The binder covers a mixed nonpolar and charged surface on an NlpC/P60 family protein from Aestuariibius insulae, where the target's N-terminal segment meets strands and loops from later in the chain. All structures and binding outcomes here are computed; none is measured.

Target sequence: MWTADYIGWPFAEGGRSRAGIDCLGLYLLLNRERLGSTLPDLACTRAQAVRRRLVDAERAHWQAVDPVRIREGDLILMQAAGHLAHVGYAVDAVWMLHIEDDLGSRMARHGEHPIVSRIEGIYRYAA

Starting binder: MDDDLRRRYGFRIAYARSDHFQAVSKRAGILFPYDYGRYYLMLDDGTLRPDSPEGRRLARYLFRLARRYLRRRR

Folding the sequences together gives this model.
Amino acid sequence: MWTADYIGWPFAEGGRSRAGIDCLGLYLLLNRERLGSTLPDLACTRAQAVRRRLVDAERAHWQAVDPVRIREGDLILMQAAGHLAHVGYAVDAVWMLHIEDDLGSRMARHGEHPIVSRIEGIYRYAA
Amino acid sequence: MDDDLRRRYGFRIAYARSDHFQAVSKRAGILFPYDYGRYYLMLDDGTLRPDSPEGRRLARYLFRLARRYLRRRR
């Protein structure tokens, strides 16, 4: 169970390692370690910039994905408090790995309450 | 009864709240997500078997472990 190695990591805004990581950092790290993909770091810290880059300026690299076609490595874009963006790593058709503030990294079912109502879009990187 | 489960699996609580928690055994490669009234027993080699006798024993133990974690939280 490879996911077990990524559970319980501490949150740190802007963090990029197991000593402290944020939602985008975990997404990028998992793509690298699981898929061998080194994706561009969007350099975002809970800002609207992640959402904007996926929709506007970076759309040529990020393709919208129908939820029924979700697969490992897809980016799950979600609402956070105060109109901030949140990002999860798709594990499979049922599960995602993500980290929010002080709960630490954890699994969640992306098709179920309370996650499903927060989802704004699913995206796949294409170079 | 719990002593054998503790020795065999060595679960830790990754986090816990009143209606969701996750426990992990790196030793056995098991992840136990509990999420809003539903729980799963996820193994490296297989299937979720929450309704087996061993699965039910383990779930009861992990719920006790999660309750202890919540009482000791800082």
């Amino acid at each position: 169970m490879w996911t077990a190695d990524y559970i319980g990591w501490p949150f740190a805004e802007g963090g990029r390692s197991r000593a402290g990581i944020d939602c985008l950092g975990l997404y990028l790290l998992l793509n690298r370690e699981r898929l061998g993909s080194t994706l561009p770091d969007l350099a975002c810290t809970r800002a609207q910039a992640v959402r904007r880059r996926l929709v506007d300026a970076e759309r040529a690299h990020w393709q919208a994905v129908d939820p029924v076609r979700i697969r490992e490595g897809d980016l799950i874009l979600m609402q956070a408090a105060g109109h901030l963006a949140h990002v999860g790593y798709a594990v499979d058709a049922v599960w995602m790995l993500h980290i929010e503030d002080d709960l630490g990294s954890r699994m969640a079912r992306h098709g179920e309450h309370p996650i499903v109502s927060r989802i704004e879009g699913i995206y796949r990187y294409a170079a | 009864m719990d002593d054998d489960l503790r020795r065999r699996y060595g679960f830790r609580i990754a986090y816990a709240r009143s209606d969701h928690f996750q426990a992990v055994s790196k030793r056995a490669g098991i992840l136990f997500p509990y999420d809003y009234g539903r729980y799963y027993l996820m193994l490296d080699d297989g299937t979720l078997r929450p309704d087996s006798p061993e699965g039910r024993r383990l779930a009861r133990y992990l719920f006790r472990l999660a309750r202890r974690y919540l009482r000791r939280r800082r």

Residues belong to the binder unless marked as the target's. The starting binder is the first running best.

Suppose someone swaps in Tyr15→Trp. Would that be an upgrade for binding?

Result: No, a predicted downgrade. Tyr15, on strand 1, rests against target Leu103 and Arg106. With tryptophan, no reliable bound arrangement emerges, perhaps because the larger ring fits poorly there.

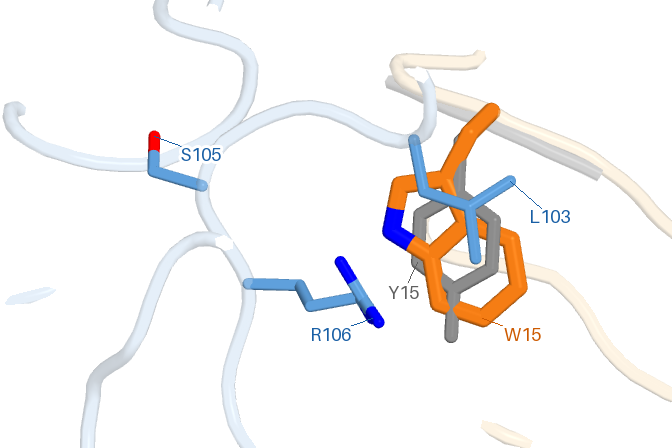
Tyr15→Trp overlaid on the earlier pose near target Leu103 and Arg106, with the old side chain gray, the new one orange and target residues blue. Here and below, any dashes link polar atoms that lie close in one sampled model; the discussion ignores those that don't recur across predictions.

Do Tyr15→His, Arg17→Phe and Asp44→Glu improve recognition of the target?

Result: No, predicted recognition worsens. Tyr15 and Arg17 both lie against target Leu103, while the loop residue Asp44 hydrogen-bonds to the backbone of target Met1. The mutant cannot be placed with confidence, and no single mutation can be blamed.

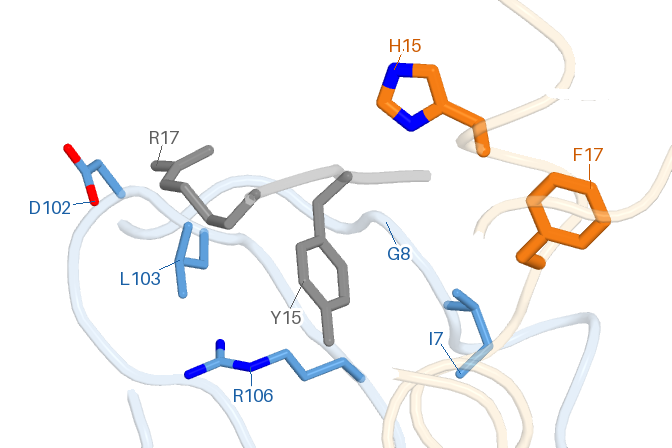
Tyr15→His and Arg17→Phe overlaid on the earlier pose near target Asp102, Leu103 and Arg106.

Would Lys26→Phe, Arg38→Glu and Tyr40→Leu hurt the binder's grip?

Result: Yes, they are predicted to weaken it. Lys26, in a loop, only grazes the target. On strand 4, Arg38 forms a salt bridge with target Glu112, and Tyr40 meets target Trp95 and Arg109. The mutant has no dependable pose; charge reversal and loss of the ring could both contribute.

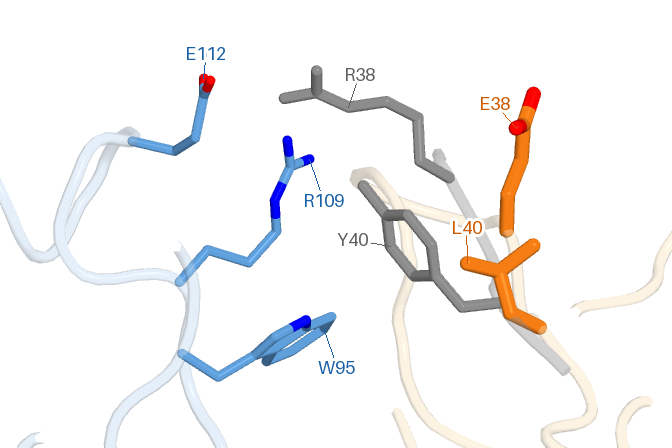
Tyr40→Leu and Arg38→Glu overlaid on the earlier pose near target Trp95, Arg109 and Glu112.

Is Tyr40→Trp expected to enhance or reduce affinity?

Result: It is expected to enhance it greatly. Tryptophan keeps the packing against target Trp95 and Arg109 but gives up tyrosine's hydrogen bond to the latter. Elsewhere, Arg38 loses its salt bridge, and Tyr36 and Asp44 lose packing contacts. The broader ring plausibly outweighs these losses by better covering its aromatic and cationic neighbours. This mutant becomes the running best.

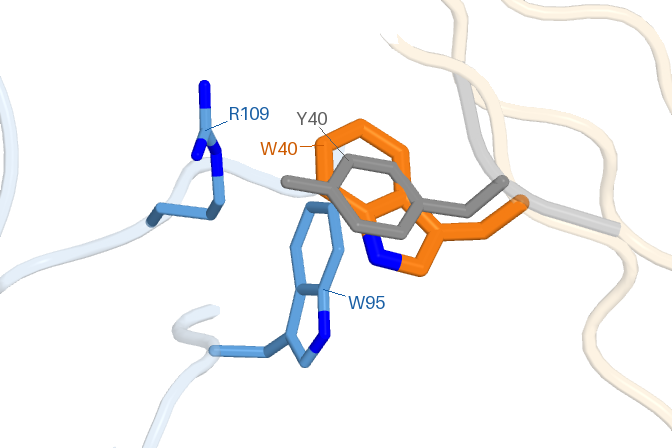
Tyr40→Trp beside target Trp95 and Arg109.

Do Pro33→Ile and Leu43→Gln do anything to binding at all?

Result: Yes, they strengthen predicted binding. On strand 3, Pro33 touches target Trp95, whereas isoleucine also reaches target Met107. Loop position 43 merely brushes target Met1 before and after. Ala14 gains contact with target Ile7 and Tyr15 a hydrogen bond to target Asp101, while Arg12 and Gly29 lose hydrogen bonds to the target's backbone. Fuller nonpolar packing at 33 may explain the gain, though neither mutation is tested alone. Both carry forward.

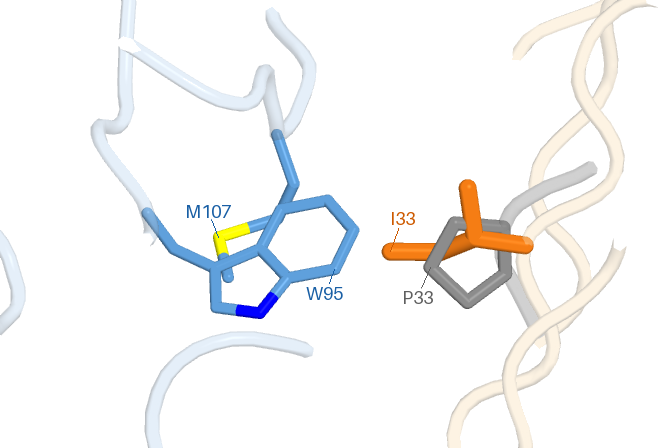
Pro33→Ile beside target Trp95 and Met107.

Compare the Tyr15→Ile mutant with the running best: which binds more tightly?

Result: The running best, by a wide predicted margin. Isoleucine still meets target Gly104 and Arg106, but loses target Leu103 and, lacking a hydroxyl, the hydrogen bond to target Asp101. Asp35 also loses its salt bridge to target Arg109. New salt bridges from Arg17 and Arg38 apparently do not compensate.

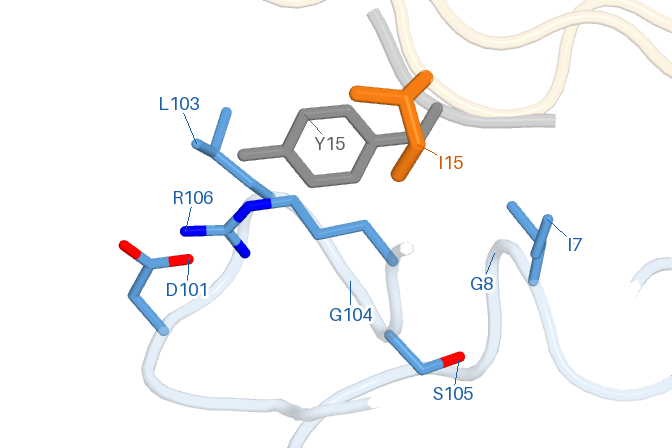
Tyr15→Ile beside target Asp101, Leu103, Gly104 and Arg106.

Suppose someone swaps in Gln22→Glu, Gly29→Tyr and Asp44→Tyr. Would that be an upgrade?

Result: No, a large predicted downgrade. Gln22, on strand 2, hydrogen-bonds to the backbone of target Met107, and Asp44 to that of target Met1, which Gly29 skims. No convincing complex forms. Glutamate lacks glutamine's hydrogen-bond donor and the tyrosines may crowd the site, but these effects cannot be separated.

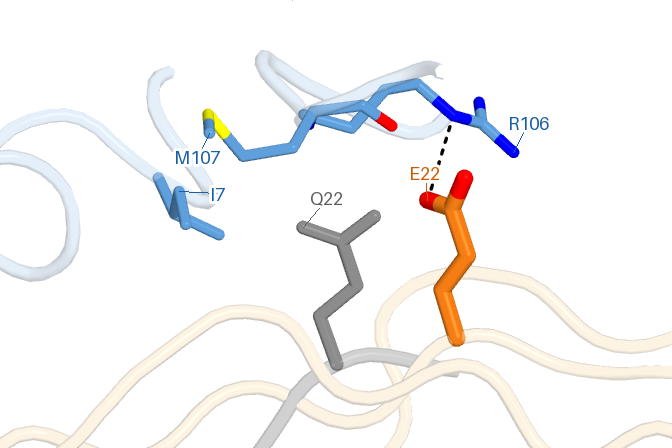
Gln22→Glu beside target Ile7, Arg106 and Met107.

Do Tyr15→Ile and His20→Phe confer improved recognition?

Result: No, computed recognition worsens sharply. The pair removes the Tyr15 hydrogen bond to target Asp101 and alters a strand 2 residue that only lightly touches target Arg106 and Met107. The mutant's placement is uncertain. Since Tyr15→Ile alone does badly, the phenylalanine need not be responsible.

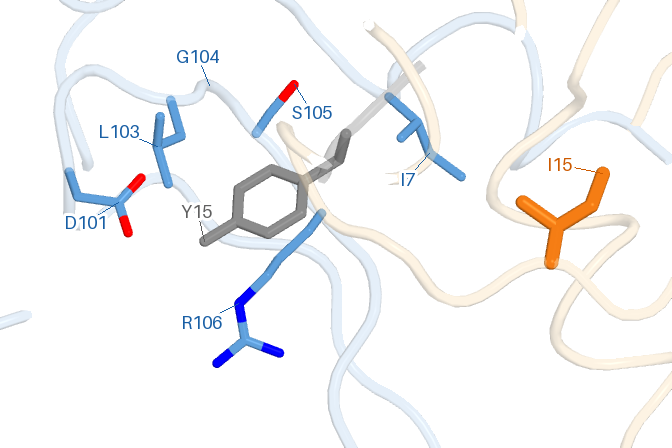
Tyr15→Ile overlaid on the earlier pose near target Asp101, Leu103 and Arg106.

Would Gln22→Ser with Ile33→Leu hurt the binder's grip?

Result: Yes, modelled binding weakens. Serine keeps Gln22's contact with target Ile7 but loses target Arg106 and Met107, including the backbone hydrogen bond. Leucine retains both partners of Ile33. His20 picks up a bond to the backbone of target Met107, while Tyr15 lets go of target Asp101. Serine's short reach is the likelier cause, although leucine's shape could matter too.

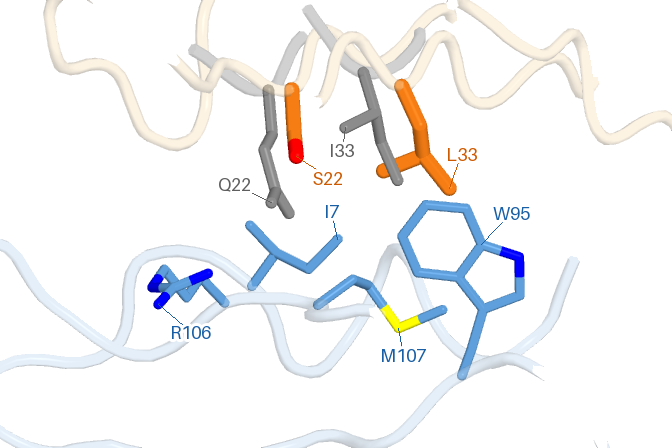
Gln22→Ser and Ile33→Leu beside target Ile7, Trp95, Arg106 and Met107.

Is Val24→Phe expected to enhance or reduce affinity?

Result: It is expected to reduce it greatly. Val24, on strand 2, sits against target Ala4 in a helix. Phenylalanine leaves no trustworthy pose, suggesting that a rigid ring is hard to accommodate there.

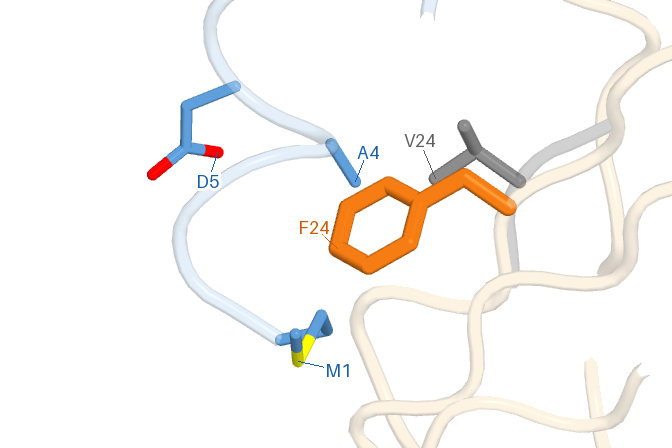
Val24→Phe beside target Met1, Ala4 and Asp5.

Do Gln22→His and Asp35→Val do anything to binding?

Result: Yes, they weaken predicted binding. Histidine preserves glutamine's contacts, backbone hydrogen bond included. Valine, on strand 3, cannot replace the Asp35 salt bridge to target Arg109 and makes no lasting contact. That loss may matter most, but Tyr15 also parts from target Asp101, while Arg38 regains target Glu112.

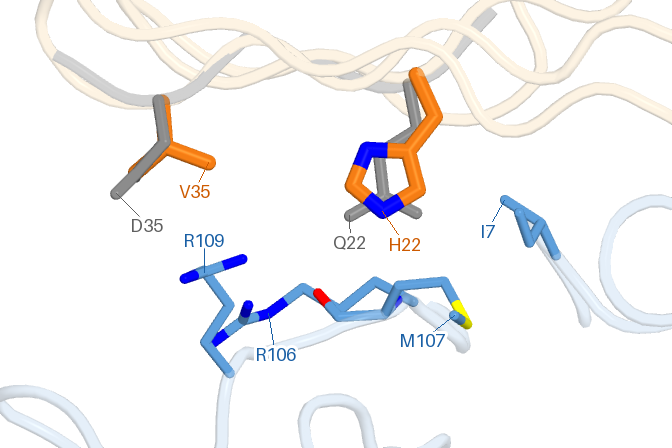
Gln22→His and Asp35→Val beside target Arg106, Met107 and Arg109.

Compare the mutant carrying Ala14→Asp and Leu31→Met with the running best: which binds more tightly?

Result: The running best is predicted to bind far more tightly. Position 14, on strand 1, still touches target Ile7, but now sets a charge against that nonpolar side chain, a likely cost. On strand 3, methionine keeps Leu31's contact with target Met1 but trades target Ile7 for target Thr3 and Ala4. Either mutation could be responsible.

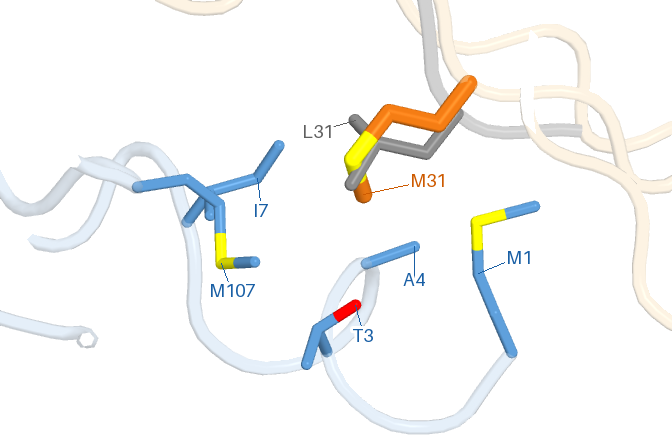
Leu31→Met beside target Met1, Thr3, Ala4 and Ile7.

Suppose someone swaps in Tyr15→Ile with Leu41→Ile. Would that be an upgrade?

Result: Yes, a predicted upgrade. Ile15 gives up target Asp101 but lies against target Leu103, Gly104 and Arg106. Position 41, on strand 4, has no sustained target contact with either side chain. Because Tyr15→Ile alone does far worse on the same background, Leu41→Ile makes the difference. It may subtly adjust the binder's fold so that Ile15 keeps target Leu103, but the contacts do not show how. Both mutations carry forward.

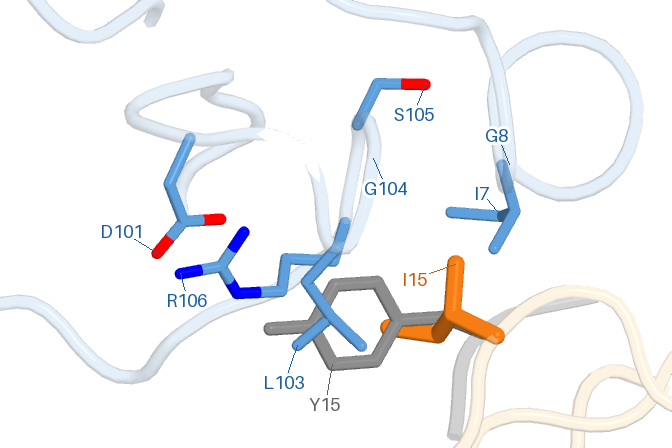
Tyr15→Ile beside target Asp101, Leu103, Gly104 and Arg106.

Do Leu5→Tyr, Met42→Leu and Phe63→Arg improve recognition?

Result: Yes, predicted recognition improves. Positions 5 and 63, in the helices, make no steady contact with the target before or after. On strand 4, leucine keeps Met42's packing with target Met1 and Trp95 but drops target Met107, which Leu31 now meets. Arg17 gains a salt bridge to target Asp101. The credit cannot be divided, and all three join the running best.

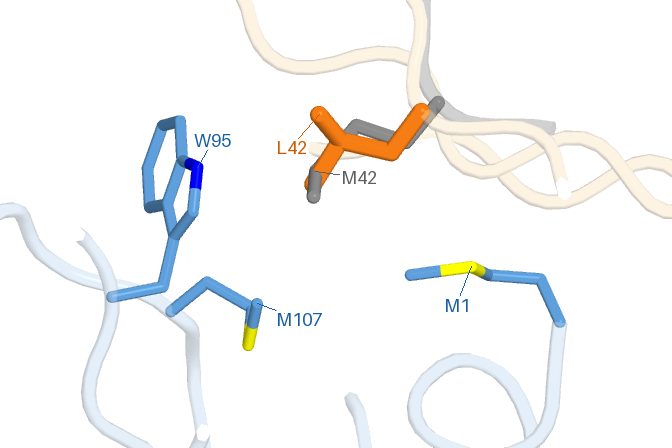
Met42→Leu beside target Met1, Trp95 and Met107.

Would Val24→Ala with Ile33→Met hurt the binder's grip?

Result: Yes, predicted binding weakens severely. Val24 covers target Ala4, and Ile33 spans target Trp95 and Met107. The mutant finds no well-defined pose. Alanine may leave a gap, and flexible methionine may fit less snugly than branched isoleucine.

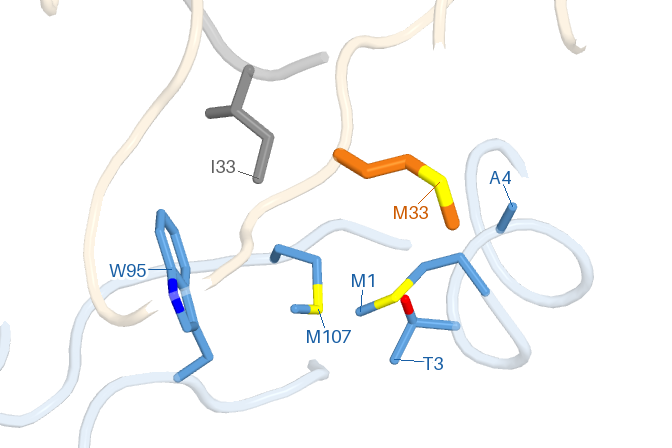
Ile33→Met overlaid on the earlier pose near target Trp95 and Met107.

Are Val24→Arg and Asp44→Met together expected to enhance or reduce affinity?

Result: They are expected to reduce it greatly. Arginine still touches target Ala4, but brings length and charge to a small nonpolar partner. Methionine loses the Asp44 hydrogen bond and scarcely reaches target Met1. Arg17 also loses target Asp101, and Leu31 target Met107. Both mutations could contribute.

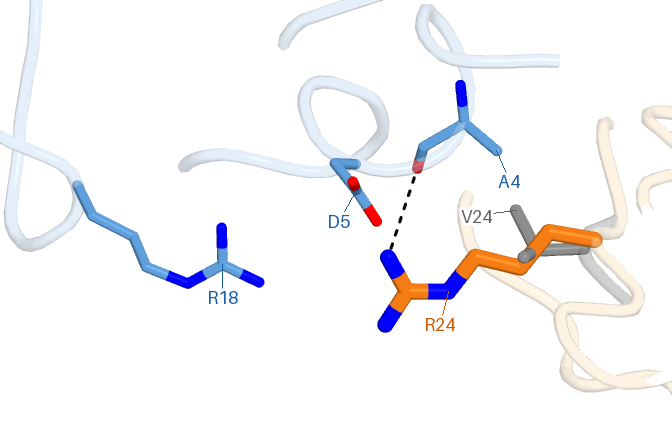
Val24→Arg beside target Ala4, Asp5 and Arg18.

The overall best carries Leu5→Tyr, Tyr15→Ile, Pro33→Ile, Tyr40→Trp, Leu41→Ile, Met42→Leu, Leu43→Gln and Phe63→Arg. It is predicted to bind far better than the starting binder, with a confidently modelled interface.

Final binder: MDDDYRRRYGFRIAIARSDHFQAVSKRAGILFIYDYGRYWILQDDGTLRPDSPEGRRLARYLRRLARRYLRRRR

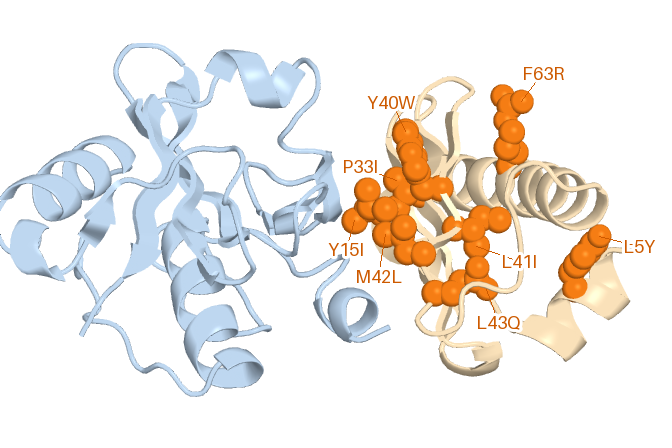
The final complex, with the target pale blue, the binder pale orange and side chains that differ from the start as orange spheres.

Against this target, the predictions favor nonpolar cover over target Trp95 and Met107. The clearest preference is tryptophan at binder position 40, against target Trp95 and Arg109. Leu31, Ile33 and Leu42 complete that patch, though their support comes from combined mutations. Compact nonpolar residues appear to suit the target's N-terminal segment: Val24 on target Ala4 and Ala14 on target Ile7. At position 15, isoleucine is favored over tyrosine only alongside Ile41.

Around this core, the favored design keeps Gln22 and Asp44 hydrogen-bonded to the backbones of target Met107 and Met1. It also pairs Arg17 with target Asp101 and Asp102, Asp35 with target Arg109, and Arg38 with target Glu112, although that last bridge can be lost in an improved mutant. The predictions disfavor tryptophan at 15 and phenylalanine at 24, along with combinations that put charge at 14 or 24 or replace Gln22, Asp35 or Asp44.